The binder covers a patch on an HNH homing endonuclease, or possibly on one domain of that enzyme. The patch takes in a proline-containing loop, a short strand and neighbouring helical turns, and the binder meets it mainly with its second and fifth helices. Every structure and outcome here is computed, so a change in binding is a prediction and has not been measured.

Target sequence: MQMTYKGELTPYFITEDGEVYNKQGRGMKYHVRGSGYNYIMLSIKGKKKFVRLCRLVAENFIPNPLGLPVVNHINAKRTDDRACNLEWVSYSYNNQDRYTRHPNPNKKKVMLFIEGKEVVLDSITEAAQMAKVSLTKMSEVVNGKSNSQNFSATFL

Starting binder: MDIREILEKLSPRQLKFIYFVLKDLLREFNGNGNYNPAQEEERKLFNKKRWKQLRKAVKSIIRKLRRAGLSKKQVLKLLNELRTIVGKIIEERR

Each mutant is made from the current lead, the best design so far, and compared with it. All swaps are in the binder, and target residues are identified as such.

Q: Binder E91, in helix 5, lies against the target's P63, N64 and P65 and hydrogen-bonds to the backbone of N64. Does E91I affect binding?

A: It seems to: predicted binding improves greatly, and this mutant becomes the current lead. I91 gives up the hydrogen bond but rests on both prolines, whose nonpolar rings probably suit a hydrocarbon side chain better than a carboxylate. The binder also shifts, letting its R27 and N36 hydrogen-bond to the target's Y93, so part of the gain may arise there.

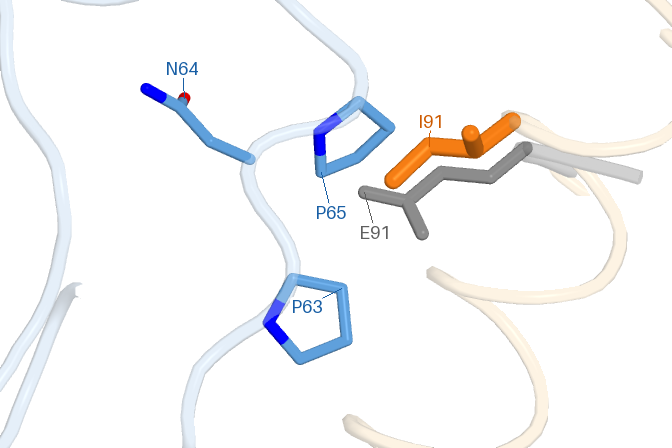
E91I beside the target's P63, N64 and P65, with the old side chain in gray, the new one in orange and target residues in blue. Throughout, dashed lines are the polar contacts of just the one model drawn; the discussion ignores those that don't recur across predictions.

Q: Binder A38, in helix 3, touches the target's Y93. R83, in helix 5, lies along the target's I62 and hydrogen-bonds to the backbone of its A83 and L86. Does A38K/R83P make a better or a worse binder?

A: A far worse one, by prediction, and the mutant cannot be placed on the target with confidence. Proline cannot supply arginine's hydrogen bonds and tends to break helices, while lysine may be too long for the spot alanine fills. Either swap could be responsible.

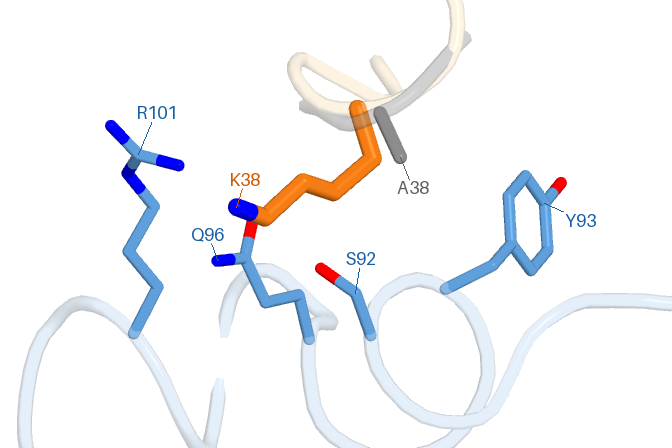
A38K, laid onto the earlier design's pose, with the target's S92, Y93, Q96 and R101.

Q: Binder K16, in helix 2, has no consistent contact with the target. Should K16W bind worse than the current lead?

A: Yes, it is expected to bind much worse, and no reliable pose emerges. The contacts do not explain this. A bulky tryptophan might disturb the binder's own fold, but that is a guess.

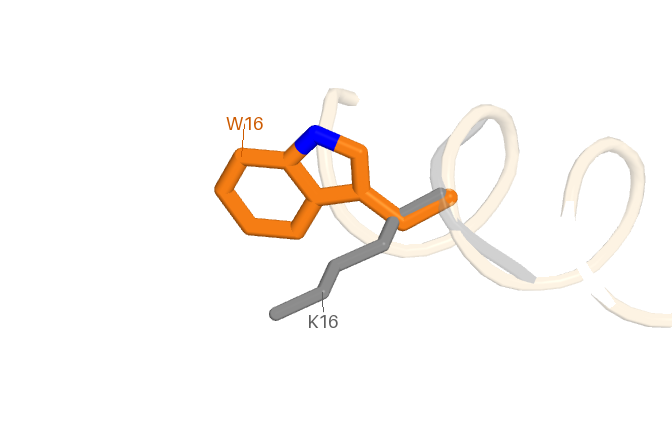
K16W, laid onto the earlier design's pose, with no target residue near enough to draw.

Q: Binder F20, in helix 2, sits against the target's L66, and E42, in helix 3, against its Y93. Does F20H/E42R change how the binder holds the target?

A: It appears to: modelled binding weakens sharply. H20 only grazes L66, and R42 finds no lasting partner. The binder shifts, bringing its N30 and N32 against the target's I74 but breaking the hydrogen bonds from N30 to the target's R82 and from N36 to its Y93. Polar histidine is plausibly a poorer partner for leucine than phenylalanine is, although the charge reversal at 42 may matter too.

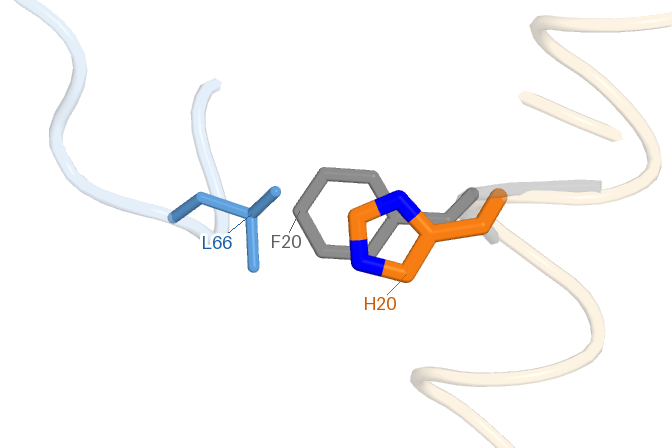
F20H near the target's L66, with the old binder laid onto the new pose.

Q: Binder R83 reaches the target's I62 and the backbone of its A83 and L86. R94, at the binder's tail, touches the target's P65 and hydrogen-bonds to its backbone. Is R83V/R94L a better or a worse binder?

A: It is predicted to be much worse, with no dependable bound arrangement. Neither new side chain can donate a hydrogen bond, so the binder presumably loses its hold on the target's backbone at both places. Their separate costs are unknown.

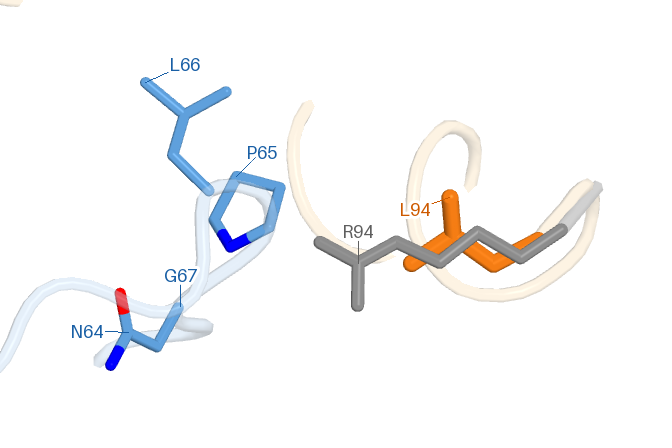
R94L, laid onto the earlier design's pose, with the target's N64, P65, L66 and G67.

Q: Binder N30, in helix 2, hydrogen-bonds to the target's R82, N85 and the backbone of C84, and leans on N85. Would N30S fall behind the current lead?

A: Yes, far behind in predicted binding. S30 merely brushes the target's I74, N75, C84 and N85. Binder N80 picks up a contact with the target's A83, but R27 and N36 lose their hydrogen bonds to its Y93. Serine is probably too short to fill this site.

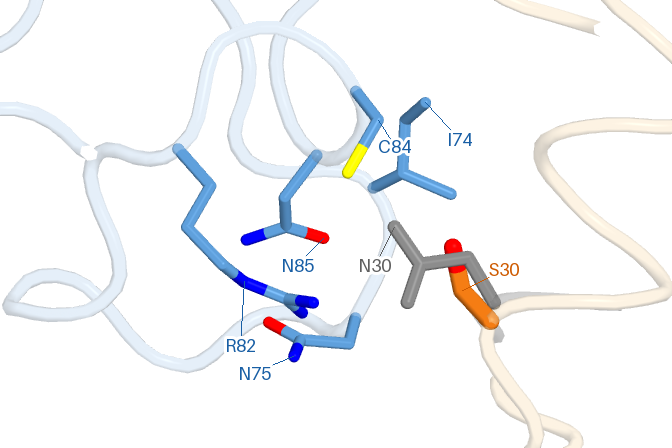
N30S among the target's I74, N75, R82, C84 and N85.

Q: Binder I91 rests on the target's P63 and P65. Does I91A make a difference?

A: It seems so: computed binding drops steeply. A91 scarcely reaches P65, and the salt bridge between binder K23 and the target's E87 disappears. With both glutamate and alanine trailing isoleucine, the likely lesson is that this position needs a nonpolar side chain large enough to cover the prolines.

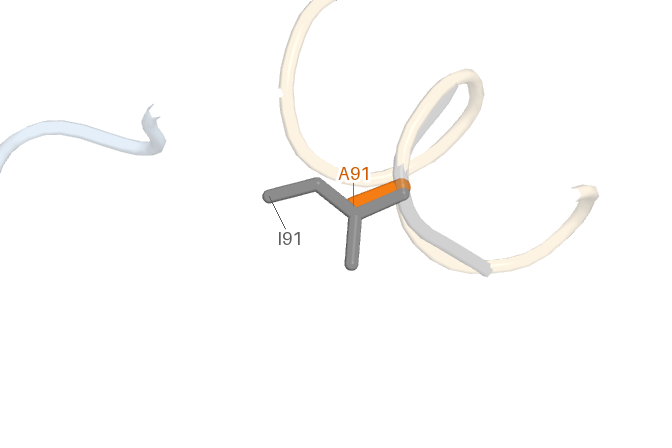
I91A, with the old binder laid onto the new pose and no target residue close enough to draw.

Q: Binder N36, in a loop, touches the target's Y93 and Q96 and hydrogen-bonds to the backbone of Y93. Which way does N36D move binding?

A: Toward much weaker binding, in the prediction. D36 still touches and hydrogen-bonds to Y93, but it brings a negative charge close to the target's E87. Binder N30 also loses its hydrogen bond to the target's N85, and binder Q39 lets go of Y93. Since the two side chains are nearly the same shape, repulsion is a likely cause.

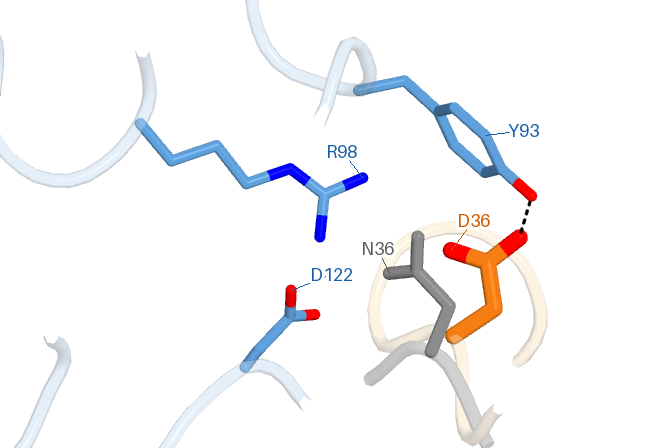
N36D with the target's Y93, R98 and D122, the old binder laid onto the new pose.

Q: In helix 2, binder L26 skims the target's I74 and C84. R27 lies against the target's I74, E87 and Y93, with a salt bridge to E87 and a hydrogen bond to Y93. Should L26S/R27N bind worse than the current lead?

A: Yes, it is expected to be far worse, and its position on the target is uncertain. Asparagine lacks the charge and reach of arginine, and serine removes a leucine that may support the binder's fold. Both losses could contribute.

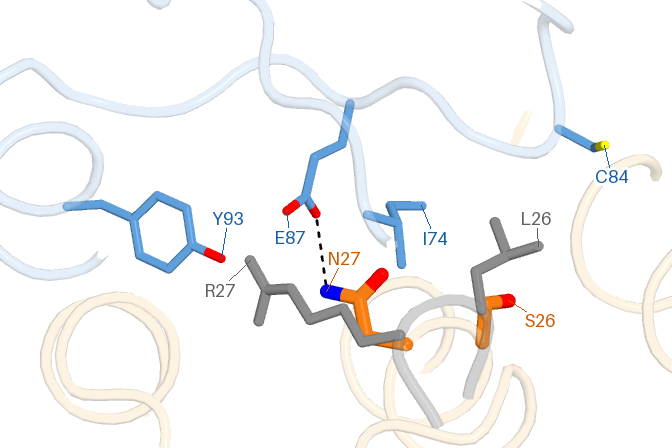
L26S/R27N with the target's I74, C84, E87 and Y93.

Q: Binder N30 hydrogen-bonds to the target's R82, C84 and N85, and binder R83 to the backbone of the target's A83 and L86. Does N30M/R83K affect binding?

A: It seems to: predicted binding weakens greatly. M30 settles against the target's I74, C84 and N85, but K83 only brushes its I62 and makes none of arginine's hydrogen bonds. Binder R27 and N36 also lose their bonds to the target's Y93. Positive charge alone may be insufficient at 83, though methionine's share of the loss is unknown.

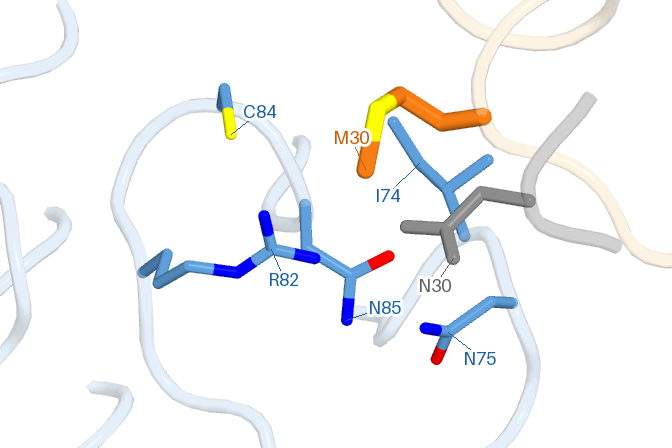
N30M among the target's I74, N75, R82, C84 and N85.

Q: Binder R83 runs past the target's I62 to bond with the backbone of its A83 and L86. Does R83L alone give a better or a worse binder?

A: A much worse one is predicted, with no trustworthy pose. This mutant isolates position 83. Leucine could in principle pair with I62, so the loss suggests that arginine's long reach and backbone hydrogen bonds are what count. That also fits the mutants carrying proline, valine and lysine here.

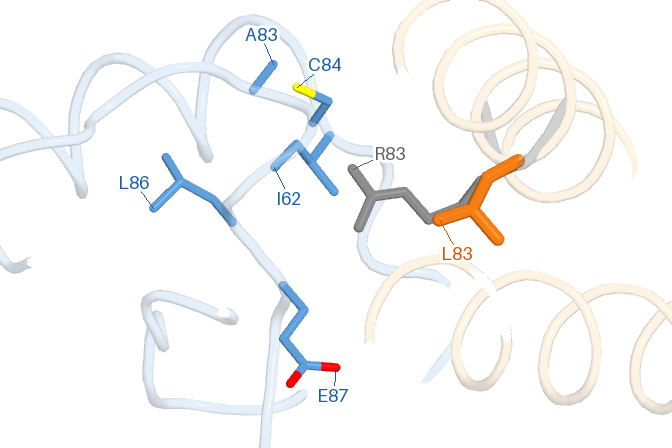
R83L, laid onto the earlier design's pose, with the target's I62, A83, C84, L86 and E87.

Q: Binder L76, in helix 5, touches the target's C84. Is L76Y likely to bind worse than the current lead?

A: Yes, far worse by computation, and the complex cannot be modelled with confidence. The larger, rigid tyrosine may crowd the target around C84 or unsettle the binder's helices, but there are no contacts to confirm either idea.

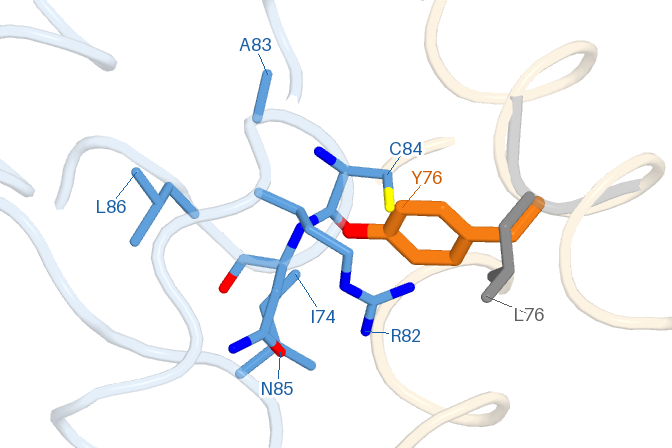
L76Y, laid onto the earlier design's pose, with the target's I74, R82, A83, C84, N85 and L86.

Q: Binder N30 hydrogen-bonds to the target's R82, C84 and N85, and T84, in helix 5, lies against the target's P63. Does N30L/T84V alter binding?

A: It appears to: predicted binding improves, and this mutant, which retains E91I, becomes the current lead. L30 trades the hydrogen bonds for close contact with the target's I74 and N85. V84 stays on the target's P63, with a methyl where threonine had a hydroxyl, while binder L76 loses touch with the target's C84. Better nonpolar packing is a plausible reason, but neither swap can be credited alone.

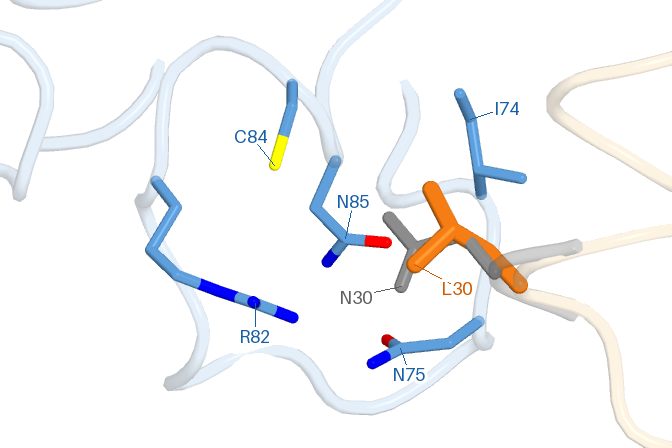
N30L among the target's I74, N75, R82, C84 and N85.

Q: Binder I90, in helix 5, rests on the target's P65. Does I90Q yield a better or a worse binder?

A: A far worse one, according to the prediction, and no convincing pose is found. A polar amide probably makes a poor substitute for isoleucine against the proline ring.

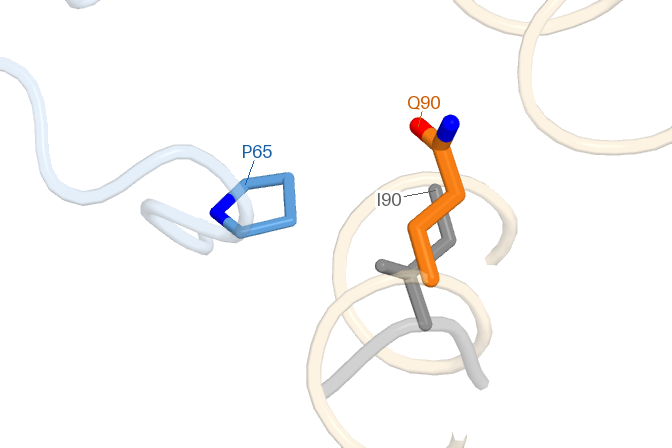
I90Q, laid onto the earlier design's pose, with the target's P65.

Q: Binder V84 sits against the target's P63. Should V84E bind worse than the current lead?

A: Yes, much weaker binding is expected. E84 still touches P63, but its carboxylate comes close to the target's E16. Repulsion probably outweighs the retained contact, a problem that neither threonine nor valine poses.

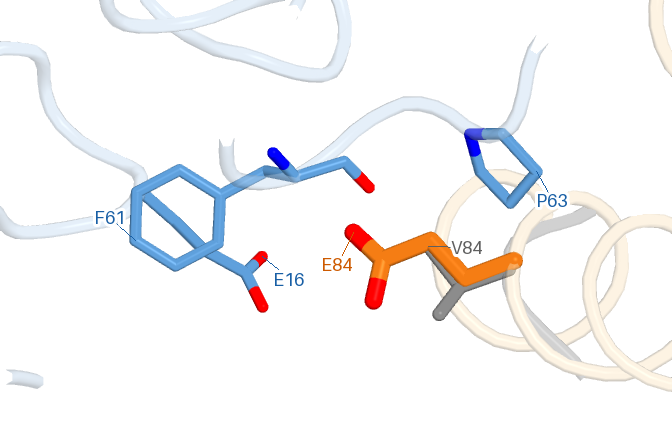
V84E with the target's E16, F61 and P63, the old binder laid onto the new pose.

The best design overall is N30L/T84V/E91I. It is predicted to bind far better than the starting binder, and its interface is modelled with confidence.

Final binder: MDIREILEKLSPRQLKFIYFVLKDLLREFLGNGNYNPAQEEERKLFNKKRWKQLRKAVKSIIRKLRRAGLSKKQVLKLLNELRVIVGKIIIERR

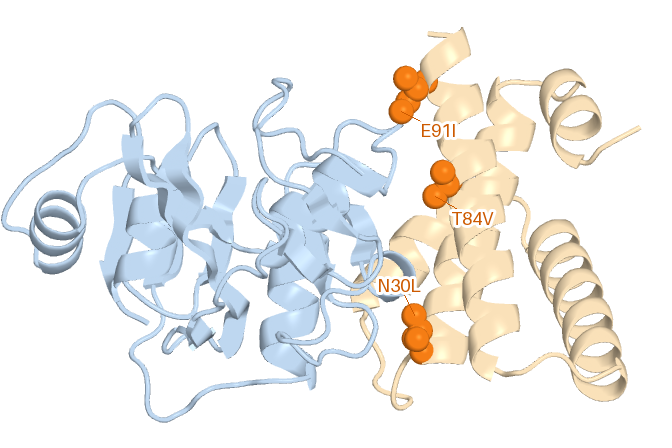
The whole final complex, with the target in pale blue, the binder in pale orange and the side chains that differ from the start as orange spheres.

For this target, the predictions favor nonpolar cover over the loop from P63 to L66. Binder I90 and I91 have the clearest support, with V84 and F20 alongside. The predictions also favor arginine at binder position 83, where it can hydrogen-bond to the backbone of the target's A83 and L86. Position 30 appears to need more bulk than serine offers, and leucine does well there in company with V84.

The best design also keeps binder K23 and R27 in salt bridges with the target's E87, and binder R94 bonded to the backbone of the target's P65, although none of these was tested alone. On the same computed evidence, a binder should avoid acidic side chains at 36 and 84, which approach the target's E87 and E16, as well as tryptophan at 16, tyrosine at 76, and small or polar replacements for the isoleucines that cover the target's prolines.